# Mutating a minibinder against a Wphvirus ssDNA binding protein

The target is a single-stranded DNA binding protein from Wphvirus, possibly just one domain of it. The site is a stretch of beta strands and the loops around them, with a mix of aromatic, polar and charged side chains.

Target sequence: MDKLISVVSNGEHGADKDKLNVEYYGNEDRVKFTVIEDIGNTFPYEKSTKLSYKQLEKFIYKLTKTTEKFREKLDDDTVSNGYISVKERFVKKNSRASLSVWASGGEIGIAVNPDNATCAVMFMTVDKAEDLTMQLIELAELLEGGN

Starting minibinder, 82 residues: MEELRKLLSKIPNAKITINEDEKGNYTVIIDLSKLDIPPREKIAKLKAIQDEVIDELKESGEFDFYRKQGPDDVTFHLEKIN

In silico complex, binder last:
């Protein structure tokens, strides 16, 4: 594992210890996204999926659009904070696990959805999602330019 | 597909949307947005529903599928296996 990005949930929709880990494996040229649900009194529930460089670029684009649209609505004094929905979503198609990102209910949600098991879901503030976006852009630049 | 429709019809407080394309593929949306319960409980209910749908899809073997989870809904995309 050559790089780790970690985002901890703010606890509003999920548990305080829910998190997303993004791990780079240079020898495989893949980025592993792991969503971890941890309520503090059981074994954490976690699911993972790996993205190629091309899939990572698509995810970054969709995450950027999701957070930009969500920020615009969140900052608009005329829009109710309780009903914010963004149509930009990422779904990794035709795999044993998919990766989803969306915006609703005042937060950005991320899920890993395995075909044959319950999903793992975590939520983050738009501020954390924007910070994640910047870190993923930096990671993609490292992948593009070589290590 | 008939067993999936029966399963979905039994879900209380859910808005079910099923769309079929010309190739026999389906989009199934299970929406609990009108259910007024704490968000963590709603996610738990959505997960339980997903488990039942997945079990039915695996038993039938008719479709490849993938899904997308939201805070109030889950969408299944069903692609016919020939």
């Amino acid at each position: 594992m050559d790089k780790l990005i970690s985002v901890v949930s703010n606890g509003e929709h999920g548990a305080d210890k829910d998190k997303l880990n993004v791990e780079y494996y240079g020898n495989e040229d893949r980025v592993k996204f792991t969503v971890i649900e941890d309520i503090g009194n059981t074994f954490p529930y976690e699911k993972s999926t790996k993205l190629s460089y091309k899939q990572l670029e698509k995810f970054i684009y969709k995450l950027t659009k999701t957070t930009e649209k969500f920020r615009e609505k969140l900052d608009d004094d005329t829009v109710s904070n309780g009903y914010i929905s963004v149509k930009e979503r990422f779904v990794k198609k035709n795999s044993r696990a998919s990766l989803s990102v969306w915006a609703s209910g005042g937060e950005i949600g991320i899920a890993v959805n395995p075909d044959n098991a319950t999903c793992a879901v975590m939520f983050m503030t738009v501020d954390k999602a924007e910070d994640l976006t910047m870190q993923l852009i930096e990671l993609a630049e490292l992948l593009e330019g070589g290590n | 597909m008939e067993e999936l429709r029966k399963l979905l019809s039994k879900i209380p407080n859910a808005k079910i949307t099923i769309n079929e394309d010309e190739k026999g593929n389906y989009t199934v949306i299970i929406d609990l947005s009108k259910l007024d319960i704490p968000p963590r409980e709603k996610i738990a209910k959505l997960k339980a529903i997903q488990d039942e749908v997945i079990d039915e899809l695996k038993e039938s073997g008719e479709f490849d599928f993938y899904r997308k989870q939201g805070p109030d809904d889950v969408t299944f995309h069903l692609e016919k296996i020939n």

All structures and outcomes here are computed, not measured, with each effect judged by comparing predicted interfaces. Each candidate is built from and compared with the parent, the best design so far. Mutations always refer to the binder. The first parent has no reliably predicted binding pose.

## Helix 2 at position 40

The first candidate, R40I, ranks worse than the parent. It swaps a long, positive side chain for a branched hydrophobic one. Neither design settles on the target, so there are no trustworthy contacts to explain the drop.

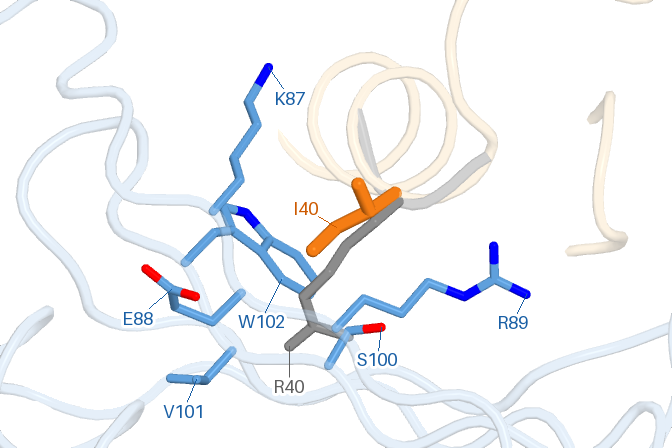
R40I with target K87, E88 and W102, showing the old side chain in gray, the new one in orange and target residues in blue. Here and below, any dashes link polar atoms that lie close in one sampled model; some don't hold up in repeat predictions, and the text doesn't count them.

R40Q also ranks worse. Glutamine keeps the position polar while removing the charge, but the pose remains uncertain and the cause cannot be traced to a contact. R40 stays.

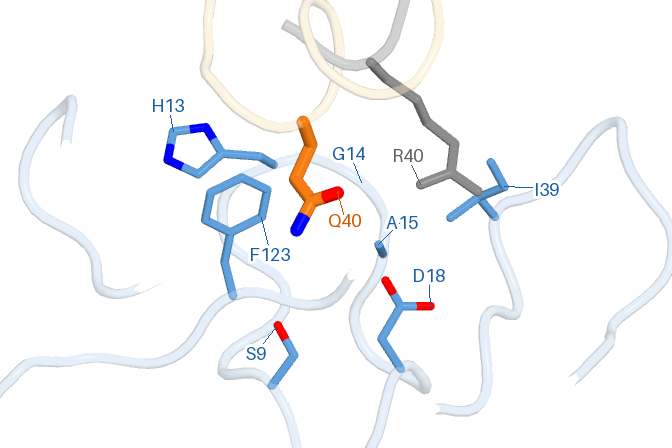
R40Q with target S9, H13, D18 and F123.

## Strand 3 at positions 66 and 67

With Y66D, the modelled interaction gets weaker. An aromatic ring gives way to a short acid, again without a dependable pose to interpret.

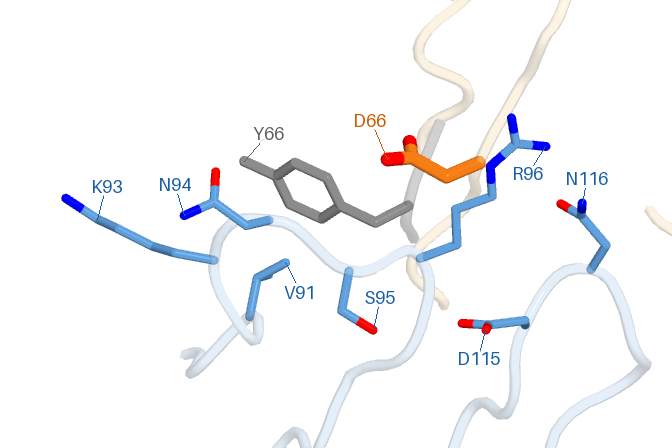
Y66D with target K93, R96, D115 and N116.

R67P ranks far better and becomes the parent. The binder now has a well-defined pose, in which P67 rests against target N113. That contact seems too modest to explain so large a gain. Proline may help by restricting the backbone, or by removing a bulky positive side chain that was hard to accommodate.

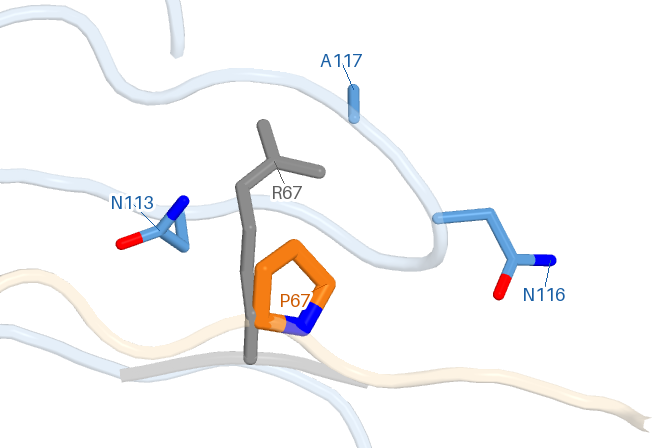
R67P with target N113, N116 and A117.

## Helix 2 and strand 3 around the target's N113–C119 stretch

K47P+K68E weakens the modelled interaction. Binder K47 forms a salt bridge with target E37, lies against T118 and C119, and hydrogen bonds to the C119 backbone, whereas proline only grazes T118. Position 68 trades contact with target S98 for a salt bridge to K87, and contacts shift elsewhere too. The lost lysine contacts and a proline in a helix are plausible costs, but this pair alone cannot assign blame.

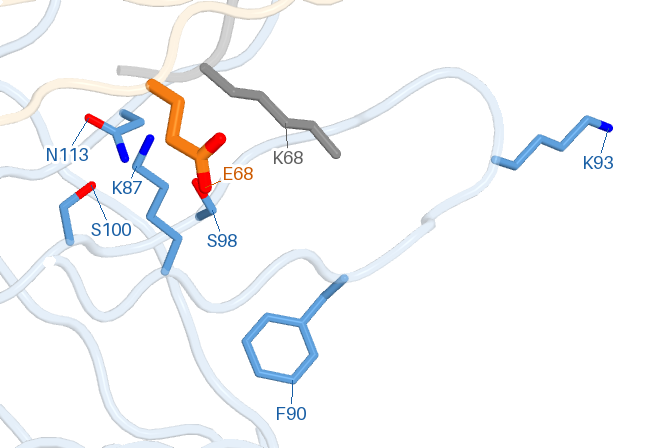
K68E, from K47P+K68E, with target K87, F90, S98 and S100.

Q50V ranks worse as well. The glutamine hydrogen bonds to target N113 and the C119 backbone while touching T118. Valine keeps only the T118 contact. New contacts from binder P39 and F65 do not make up the difference, which suggests this spot suits a longer, polar side chain.

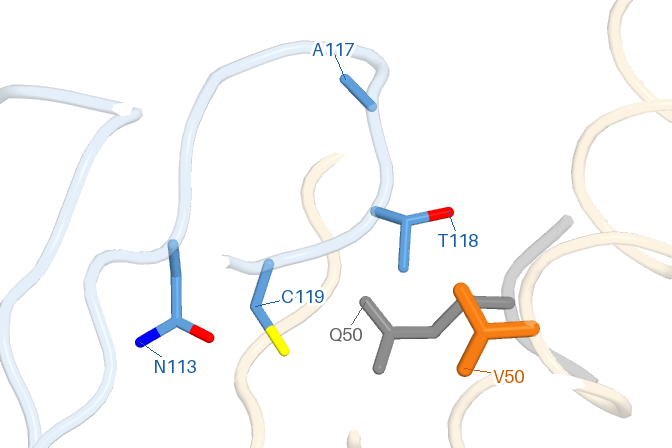
Q50V with target N113, T118 and C119.

K47L makes the modelled interaction far weaker, and the pose becomes unreliable. Leucine could offer packing similar to lysine's carbon chain, but it cannot pair with target E37 or donate a side-chain hydrogen bond. The charged tip probably matters.

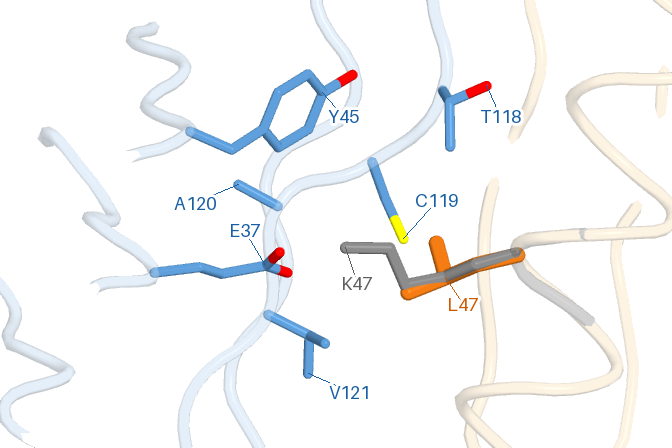
K47L with target E37, Y45, T118 and C119.

## The flanks near target R96 and E107

Y66I ranks worse than the parent. The tyrosine lies against target R96 and D115, while isoleucine reaches only R96. Binder I54 and K58 pick up contacts with target N116, without a net benefit. Since aspartate also falls short here, the broad ring may be the useful feature.

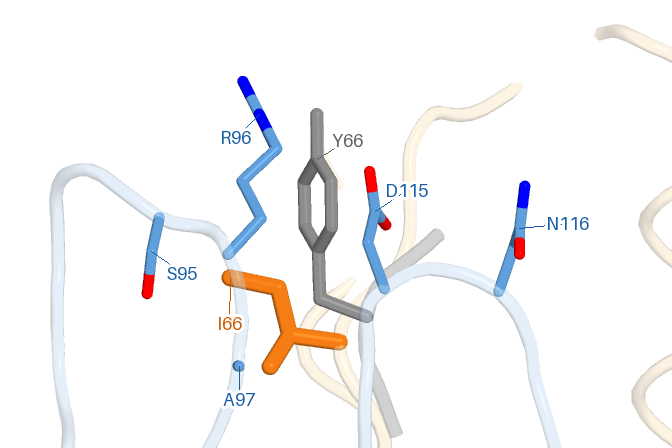
Y66I with target R96, D115 and N116.

With R40E, the modelled interaction gets far weaker and no convincing pose remains. In the parent, R40 forms a salt bridge with target E107 and leans on F123. Reversing the charge would put an acid next to an acid. A preference for positive charge also fits the earlier isoleucine and glutamine results, although those have no reliable pose.

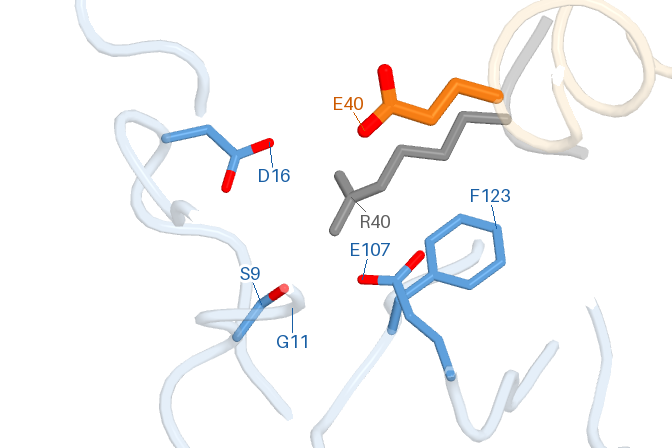
R40E with target D16, E107 and F123.

## Strands 3 and 4

P67E+K68R ranks far worse. The parent's P67 touches target N113 and its K68 touches S98, but the candidate cannot be placed with confidence. Giving up the proline that first established the pose is the likely cause, though the two mutations are not separated.

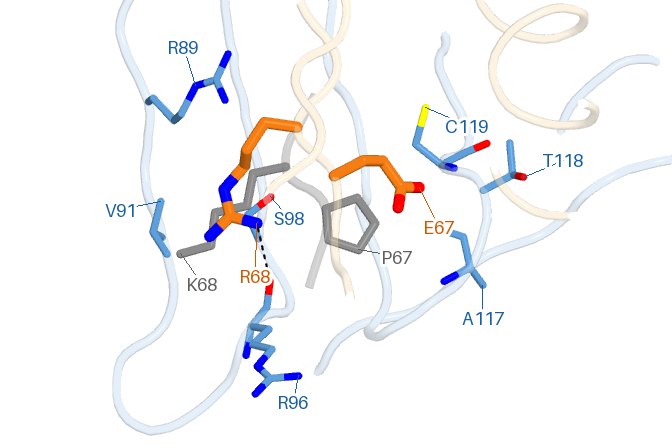
P67E+K68R with target R96, S98, T118 and C119.

E79N leaves the ranking about the same. Neither side chain at this strand 4 position makes a consistent target contact, so removing the charge has little to act on. The parent keeps E79.

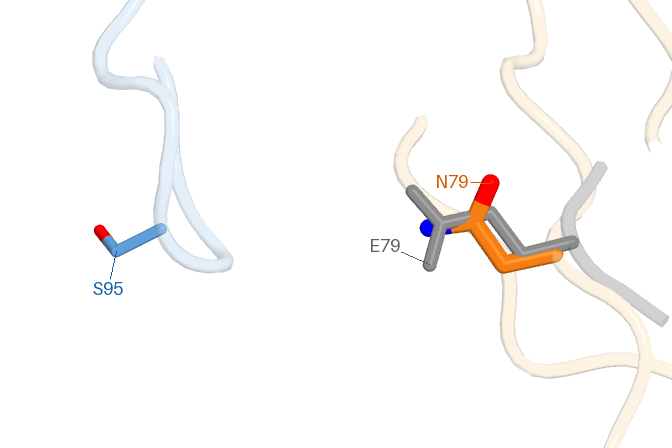
E79N with target S95.

## The W102 patch and its surroundings

I43P sharply weakens the modelled interaction. Binder I43 sits on a hydrophobic patch formed by target W102, V121 and F123, and with proline the pose is no longer dependable. Proline has less reach and lacks the backbone NH that a helix uses, so lost packing and a distorted helix 2 could both contribute.

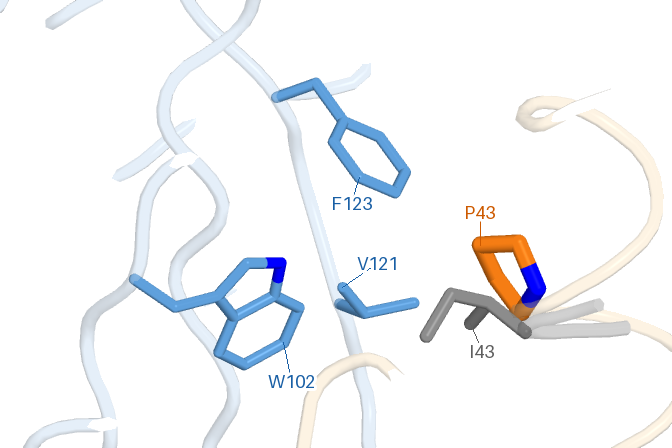
I43P with target W102, V121 and F123.

F65R ranks far worse, too. The phenylalanine lies against target N116, while the arginine candidate has no clear pose. A long, charged side chain may fit poorly here or disturb the binder's own packing. This single contact does not explain the size of the loss.

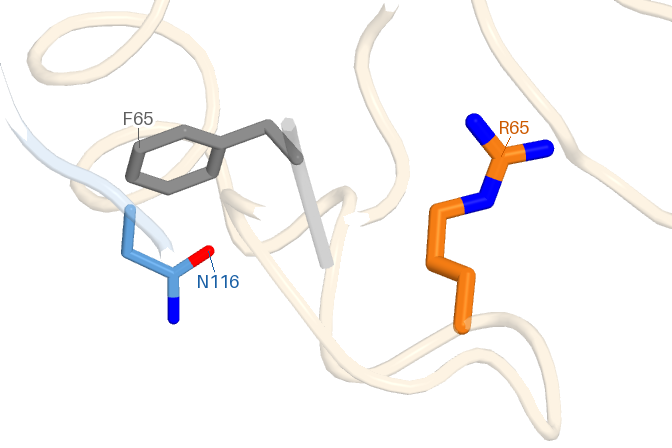
F65R with target N116.

For K47Y, the modelled interaction is far weaker and the pose uncertain. Tyrosine can donate a hydrogen bond, but it is bulky and cannot form the salt bridge to target E37. Proline, leucine and tyrosine all lack lysine's charge, which strengthens the inference that this position needs it.

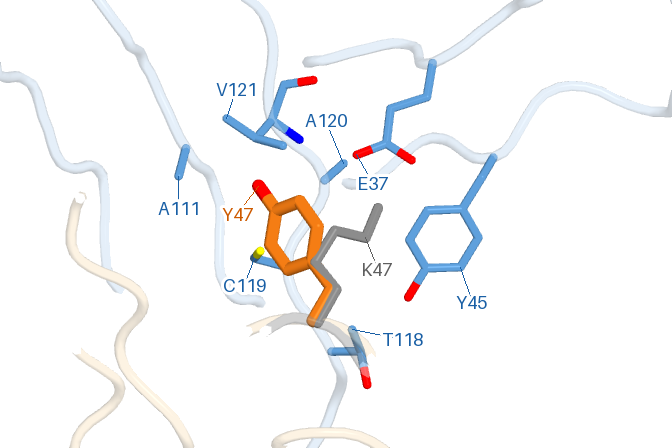
K47Y with target E37, Y45, T118 and C119.

## Strand 3 near target K87 and N116

K68E on its own ranks better and becomes the parent, alongside R67P. Position 68 leaves target S98 and only brushes K87, S100, N113 and C119. Binder F65 gains a backbone hydrogen bond to target N116, K47 shifts its packing from C119 to E37, and Q50 settles against C119 while losing its bond to N113.

No salt bridge to target K87 appears this time, so the gain may come from removing a positive charge near that lysine, or from the small rearrangement. The result also points to K47P as the harmful half of the earlier pair.

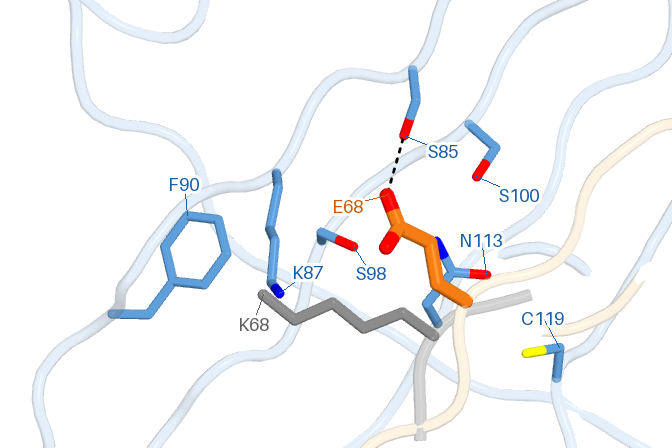
K68E with target K87, S98, S100, N113 and C119.

F65L leaves the modelled interaction essentially unchanged. Leucine loses the ring's packing against target N116 but preserves the backbone hydrogen bonds to it, and binder D64 adds a bond to the same residue. Taken with F65R, this suggests that a hydrophobic side chain that keeps the backbone in place is enough. F65 stays.

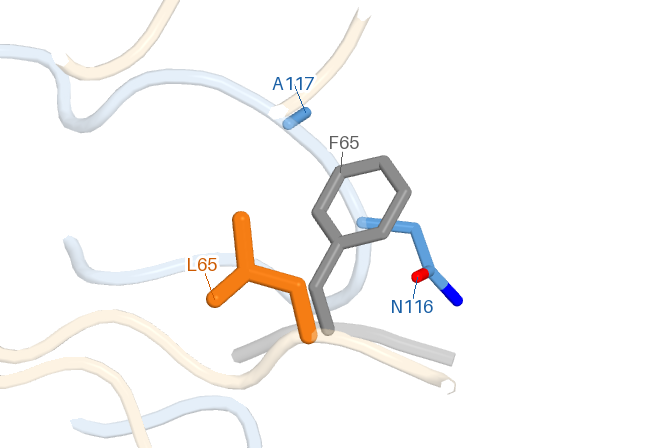
F65L with target N116 and A117.

## From strand 3 to the loop at position 71

With P71K+E79K, the modelled interaction gets stronger, and both mutations pass into the new parent. P71 touches target Y83 and W102. K71 keeps the W102 contact, extends along S85, V86 and S104, hydrogen bonds to S85 and makes a backbone hydrogen bond with E88.

There are apparent costs. E79, which in the outgoing parent forms a salt bridge with target R96, becomes a lysine with no consistent contact, and binder D73 comes close to the like-charged target E88. The contacts point to K71 as the source of the gain, but the pair does not isolate it.

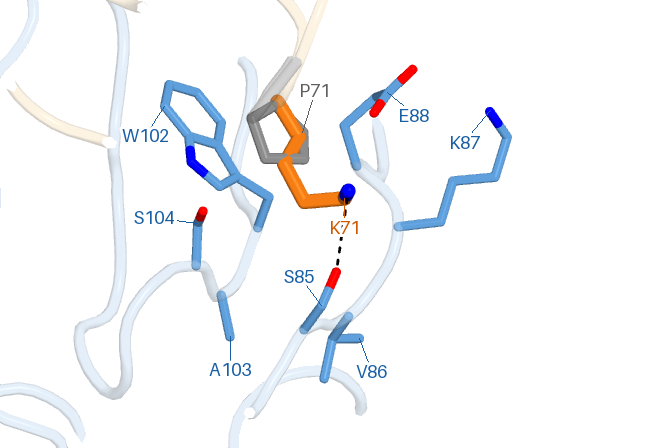
P71K, from P71K+E79K, with target S85, V86, E88, W102 and S104.

Q69E ranks far worse, with no reliable pose. Binder Q69 nestles against target W102, A111, C119 and V121 and makes backbone hydrogen bonds with S100 and N113. Glutamate has almost the same shape, but it loses the amide's hydrogen bond donor and brings a charge into a largely nonpolar pocket. Either change could be costly.

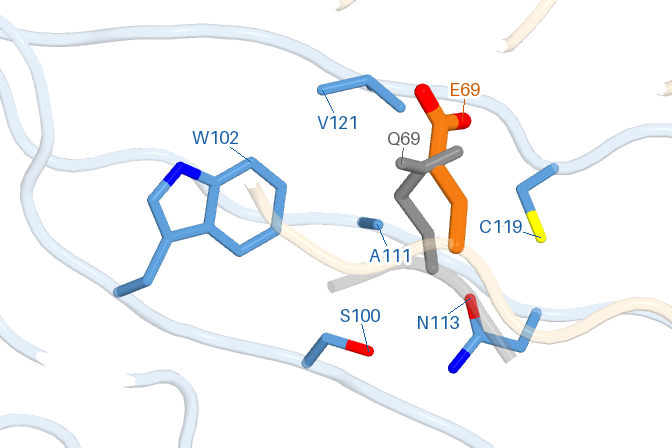
Q69E with target S100, W102, A111, N113 and V121.

K71P, which restores the proline while keeping K79, weakens the modelled interaction. Position 71 retreats to touching only target W102 and loses its hydrogen bonds with S85 and E88. Binder D73 no longer crowds E88, but that does not compensate. This isolates a benefit from K71, while the separate effect of E79K remains unknown.

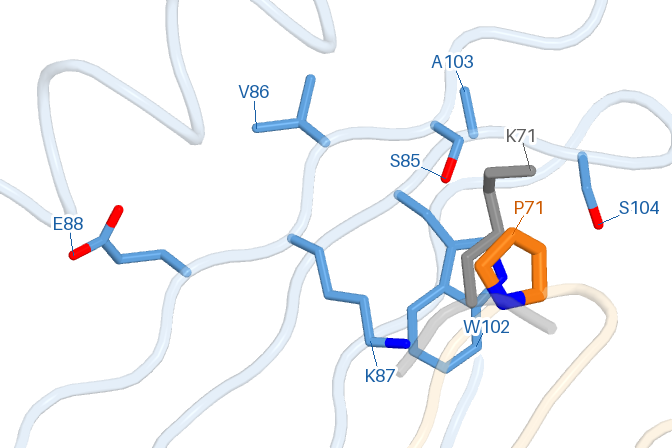
K71P with target S85, V86, E88 and W102.

## What this target wants from a binder

The best design is R67P+K68E+P71K+E79K. It ranks far better than the start and has a confidently predicted interface.

Final sequence: MEELRKLLSKIPNAKITINEDEKGNYTVIIDLSKLDIPPREKIAKLKAIQDEVIDELKESGEFDFYPEQGKDDVTFHLKKIN

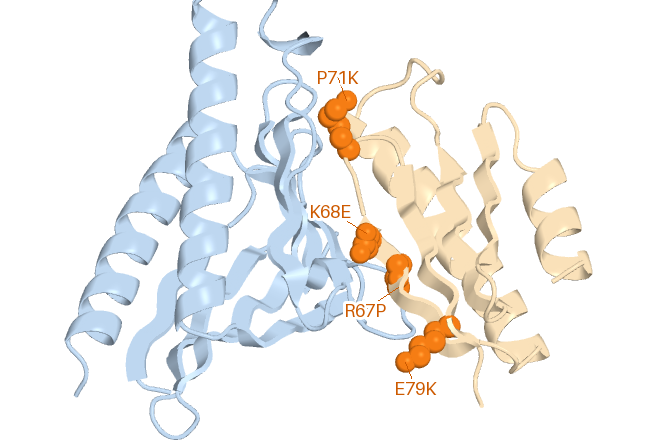
The final complex, with the target in pale blue, the binder in pale orange and side chains that differ from the start as orange spheres.

On helix 2, the predictions favor positive side chains at 40 and 47, where R40 pairs with target D16 and E107, and K47 with target E37. Between them, hydrophobic I43 covers the target's W102, V121 and F123. Position 50 favors a polar side chain long enough to reach the target's C119 backbone. Binder P39, D51 and I54 also make contact, but are never varied.

Along strand 3, the predictions favor phenylalanine or leucine at 65, with its backbone bonded to target N116, and tyrosine at 66 against target R96. Proline at 67 brings the large gain, and glutamate is preferred to lysine at 68. Position 69 favors a neutral amide in the pocket by target W102. In the following loop, lysine at 71 supplies reach and hydrogen bonding toward target S85.

The changes to avoid, by these predictions, are removing the positive charge at 40 or 47, putting proline at the helix contacts 43 or 47, shortening the side chains at 50, 66 or 71, and introducing arginine at 65 or glutamate at 69.